User: The target is a rubrerythrin diiron-binding domain-containing protein from Eubacteriales, possibly one domain of it: MDSKLIEKLQTYIKAELGDAALYRELAKMAPNEMQMNLLMDMAADEQSHADDFKIIYKDLTGEVYRPPIPPSNLNMPYTDILRDRVIDETGDFRKYMHDHQEYFADETLREAFFRAGIDENVHAVRLLNFINSPE

The starting nanobody, numbered sequentially along its chain: EVQLVESGGGLVQPGGSLRLSCAASGFTLSSYISSWVRQAPGKGLEWIGRIAVEGKTVYNPSLKSLVTISRDNSKNTLYLQMNSLRAEDTATYYCATRRYTLRPELAPIYWGQGTTVTVSS

Reply: Every structure and outcome here reflects a computed view of the interface rather than a laboratory measurement.

User: Binder L102, in CDR3, rests against target D52, I56, T108, E111 and A112. Does L102M lose or gain predicted affinity relative to the starting design?

Reply: It loses predicted affinity, so the start remains the incumbent, the best design so far. The mutant has no reliable modelled placement. Branched leucine may fit this helical surface better than flexible methionine.

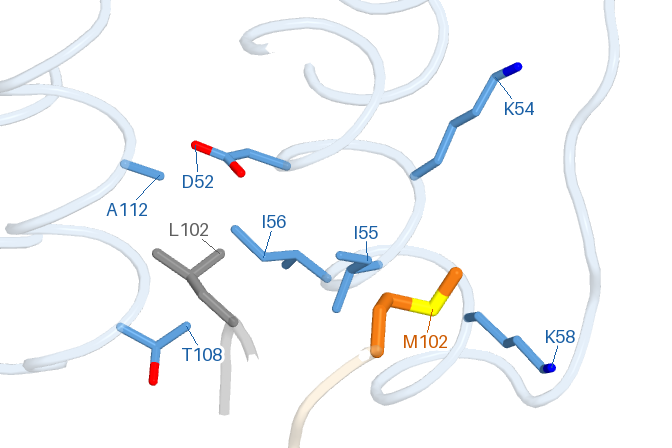
L102M overlaid on the earlier pose near target D52, I56, T108 and A112, with the old side chain gray, the new one orange and target residues blue. The close-ups each come from a single predicted structure, whose polar contacts are dashed; some don't hold up in repeat predictions, and the text doesn't count them.

User: Binder V53, in CDR2, touches target D59 and L60 and shares a backbone hydrogen bond with D59. Is V53G an upgrade or a downgrade?

Reply: A predicted downgrade, with uncertain docking. Glycine could still make the backbone bond, but it removes the packing side chain and probably loosens the loop.

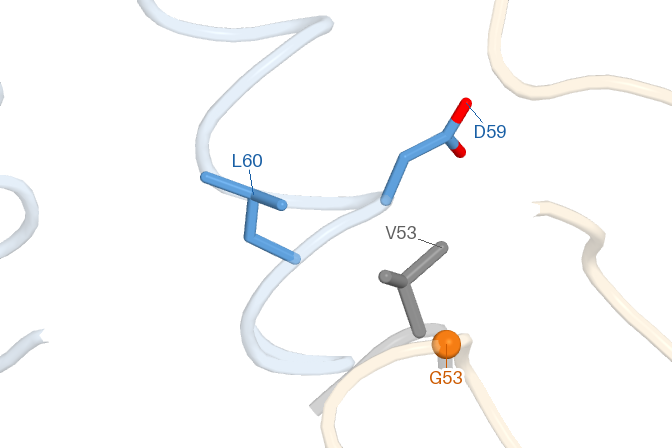
V53G overlaid on the earlier pose beside target D59 and L60.

User: Binder V58, in CDR2, only grazes target G62. Explain whether V58T is expected to gain or lose affinity.

Reply: It is expected to gain affinity, and V58T becomes the incumbent. Threonine also just brushes G62, so the contacts do not explain the improvement.

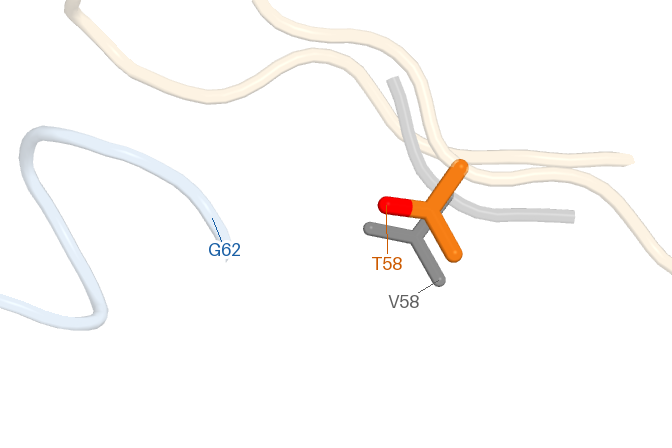
V58T beside target G62.

User: Binder R98, in CDR3, forms a salt bridge with target D59. Does R98L lose or gain predicted affinity?

Reply: Predicted affinity falls sharply, and no dependable pose emerges. Leucine cannot form a salt bridge, which probably leaves D59 at the interface without its charge partner.

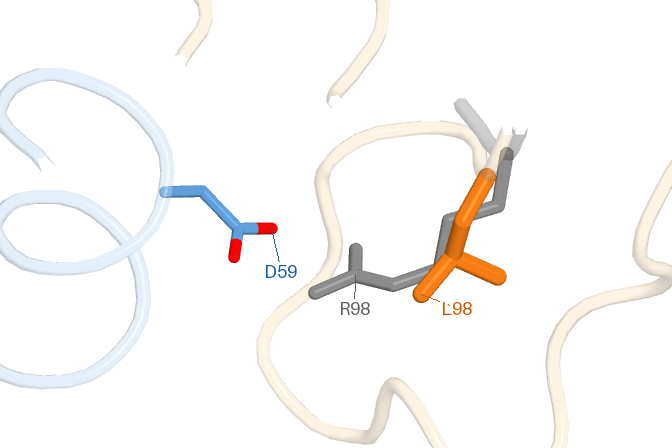
R98L overlaid on the earlier pose beside target D59.

User: Binder Y100, in CDR3, lies against target D59, L60, D106 and T108, and hydrogen-bonds to D106. Is Y100R an upgrade or a downgrade?

Reply: A large predicted upgrade, making V58T/Y100R the incumbent. Arginine forms a salt bridge with D106, in a target loop. That pairing appears to outweigh losing both the ring's packing and a backbone hydrogen bond from binder T101 to target D59.

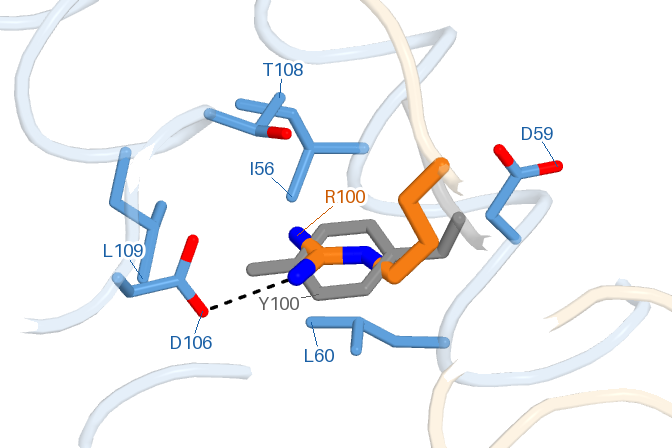
Y100R among target D59, L60, D106 and T108.

User: Binder R50, in CDR2, sits near another positive charge, target K58. Explain whether R50E is expected to gain or lose affinity.

Reply: It is expected to lose a great deal, and its placement is uncertain. Reversing the charge looks attractive on paper, so this contact does not explain the result. The nearby acidic target residues may disfavor glutamate.

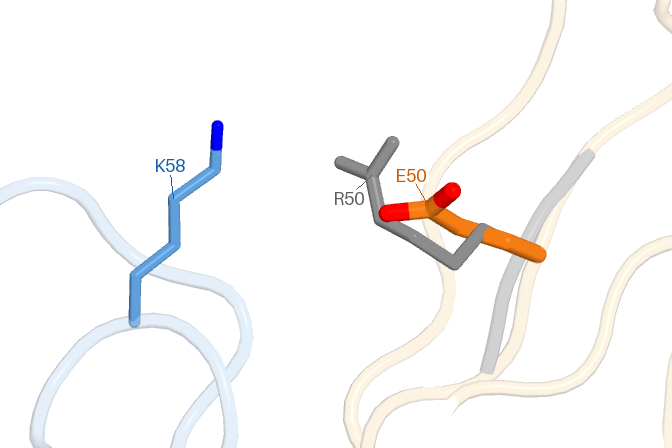
R50E overlaid on the earlier pose beside target K58.

User: Binder R100 now pairs with target D106. Does R100F lose or gain predicted affinity relative to the incumbent?

Reply: It loses heavily in the prediction, with no trustworthy pose. Phenylalanine restores a ring but offers D106 neither a charge nor a hydrogen bond, which is the likely cost.

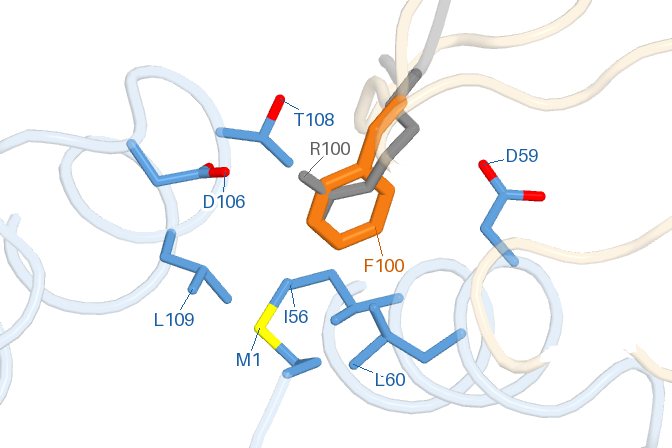
R100F among target D59, L60, D106 and T108.

User: Is R100Q, at that same salt bridge to target D106, an upgrade or a downgrade?

Reply: A large predicted downgrade, again without reliable docking. Glutamine can donate hydrogen bonds but is neutral. With tyrosine and phenylalanine also trailing arginine, positive charge probably matters here, perhaps along with reach.

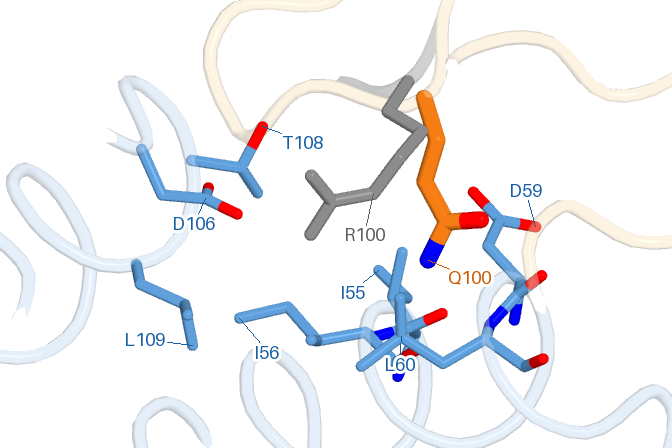
R100Q overlaid on the earlier pose near target D59, L60 and D106.

User: Binder T101, in CDR3, lightly brushes target I55, D59 and T108. Explain whether T101K is expected to gain or lose affinity.

Reply: A large loss is expected. The pose is too uncertain to assign new contacts. Lysine may be too long for this spot or may disturb the loop, even with an acidic residue nearby.

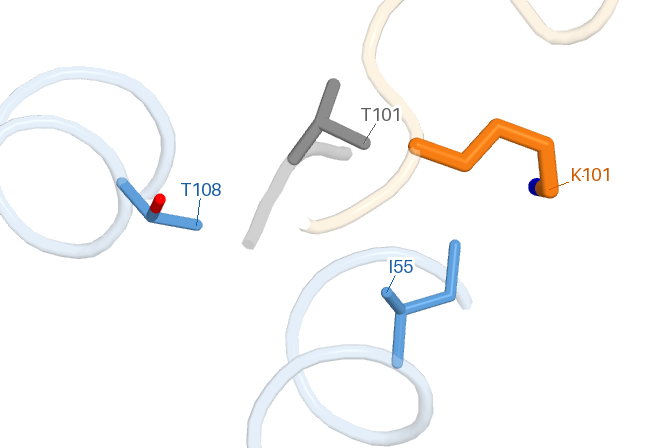
T101K overlaid on the earlier pose near target I55 and T108.

User: Binder K56, in CDR2, lies along target G62 and E63 and forms a salt bridge with E63. Does K56S lose or gain predicted affinity?

Reply: It loses predicted affinity. Serine instead hydrogen-bonds to the backbone of target T61, which apparently does not repay the lost charge pair and packing on this loop.

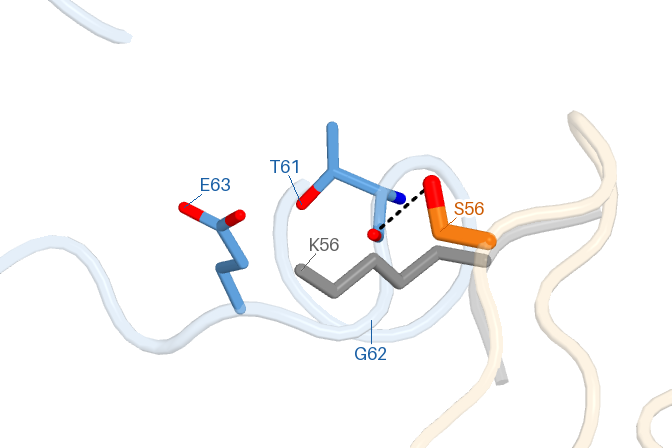
K56S beside target T61, G62 and E63.

User: Binder A52, in CDR2, makes only glancing contact with the target stretch from K58 to G62. Is A52S an upgrade or a downgrade?

Reply: A steep predicted downgrade. Serine adds a hydrogen bond to the backbone of target L60, but binder V53 loses its packing against target D59. Even one extra hydroxyl may shift a closely fitted loop.

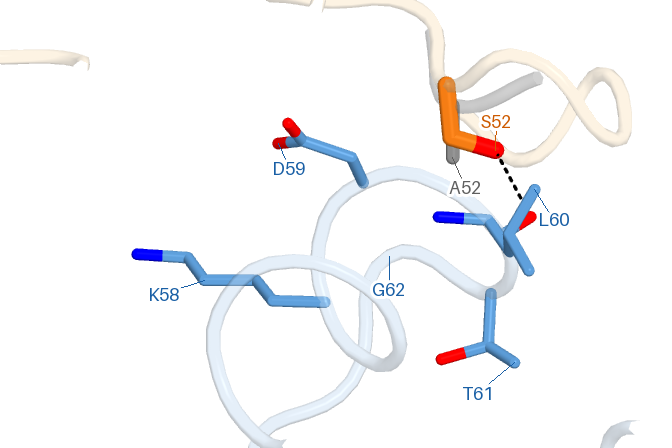
A52S facing target K58 through G62.

User: Explain whether A52M, replacing the same alanine that skims target K58 to G62, is expected to gain or lose affinity.

Reply: Expected affinity drops greatly, although methionine presses against target D59, T61 and G62. The added contact may reflect crowding where the two chains approach closely.

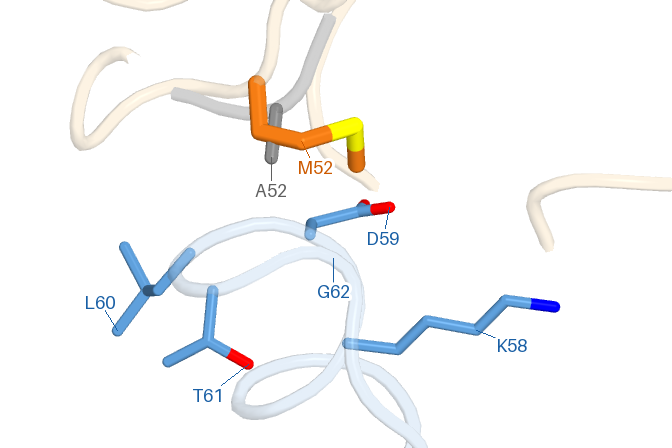
A52M facing target K58 through G62.

User: Binder E54, in CDR2, contacts target M1 and L60 and shares a backbone hydrogen bond with L60. Does E54L lose or gain predicted affinity?

Reply: It gains predicted affinity, and the incumbent becomes E54L/V58T/Y100R. Leucine keeps the backbone bond and nestles against target I6 and L60. These nonpolar helix residues probably suit a hydrocarbon side chain better than a carboxylate.

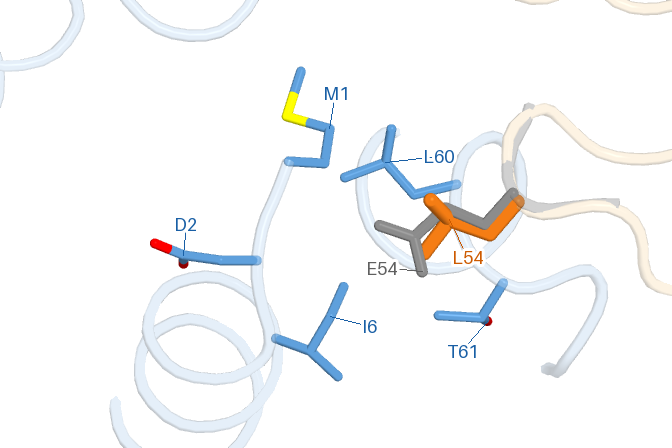
E54L near target M1, I6 and L60.

User: Binder A52 still just grazes target K58 to G62. Is A52T an upgrade or a downgrade on this incumbent?

Reply: A large predicted downgrade. Threonine hydrogen-bonds to the backbone of target L60, while binder K56 trades packing against target E63 for T61, and binder R100 loses the packing it has with L60 in the incumbent. Serine, methionine and threonine are all larger than alanine, which suggests that space is the constraint.

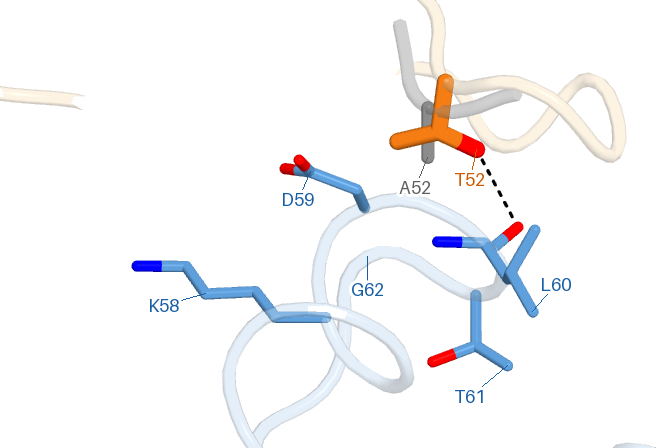
A52T facing target K58 through G62.

User: Binder L102 still sits against target D52, I56, T108, E111 and A112. Explain whether L102F is expected to gain or lose affinity.

Reply: It is expected to lose a lot. The ring reaches target R115 and gives up T108 while keeping the other contacts, and binder L54 picks up target M1. Taken with L102M, this suggests that the site favors leucine's shape over hydrophobic bulk alone.

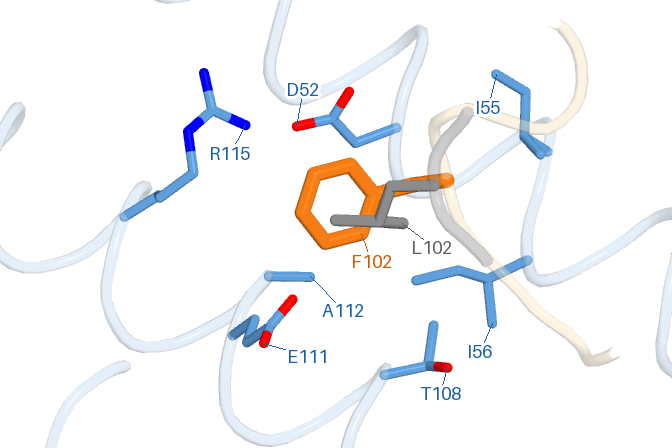
L102F among target D52, I56, T108, E111, A112 and R115.

User: Which design is best overall?

Reply: The mutant carrying the substitutions E54L/V58T/Y100R is predicted to bind far better than the start, with a confidently modelled interface. Its sequence is: EVQLVESGGGLVQPGGSLRLSCAASGFTLSSYISSWVRQAPGKGLEWIGRIAVLGKTTYNPSLKSLVTISRDNSKNTLYLQMNSLRAEDTATYYCATRRRTLRPELAPIYWGQGTTVTVSS

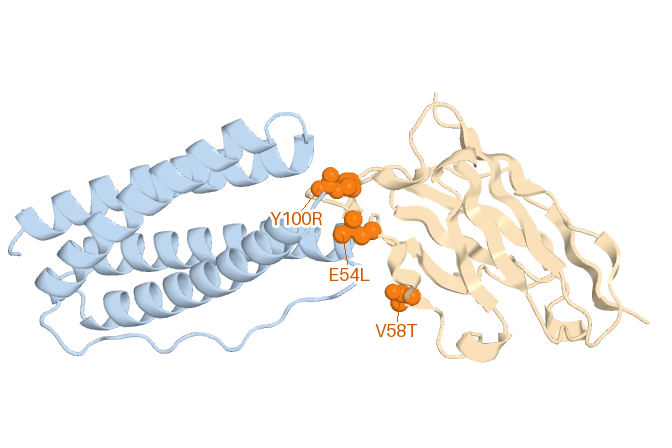
The whole final complex, with the target pale blue, the binder pale orange and the E54L/V58T/Y100R side chains as orange spheres.

User: What does this target want from a binder?

Reply: The predictions favor positive side chains placed against its acidic residues: binder R98 with target D59, binder R100 with target D106, and binder K56 with target E63. Binder R99 also pairs with target E107 in the final model, though no substitution tests it.

They also favor branched nonpolar side chains: binder L102 on the helical surface around target I56 and A112, binder L54 against target I6 and L60, and binder V53 against target D59 and L60. Binder positions 53 and 54 add backbone hydrogen bonds to the target. Elsewhere on the binder, they prefer a small alanine at 52 and, for unclear reasons, threonine over valine at 58.

The predictions argue against enlarging binder A52, trimming V53 to glycine, neutralizing the tested salt bridges, or replacing L102 with methionine or phenylalanine. They also disfavor glutamate at binder position 50 and lysine at 101, so a nearby opposite charge is not enough to justify a substitution.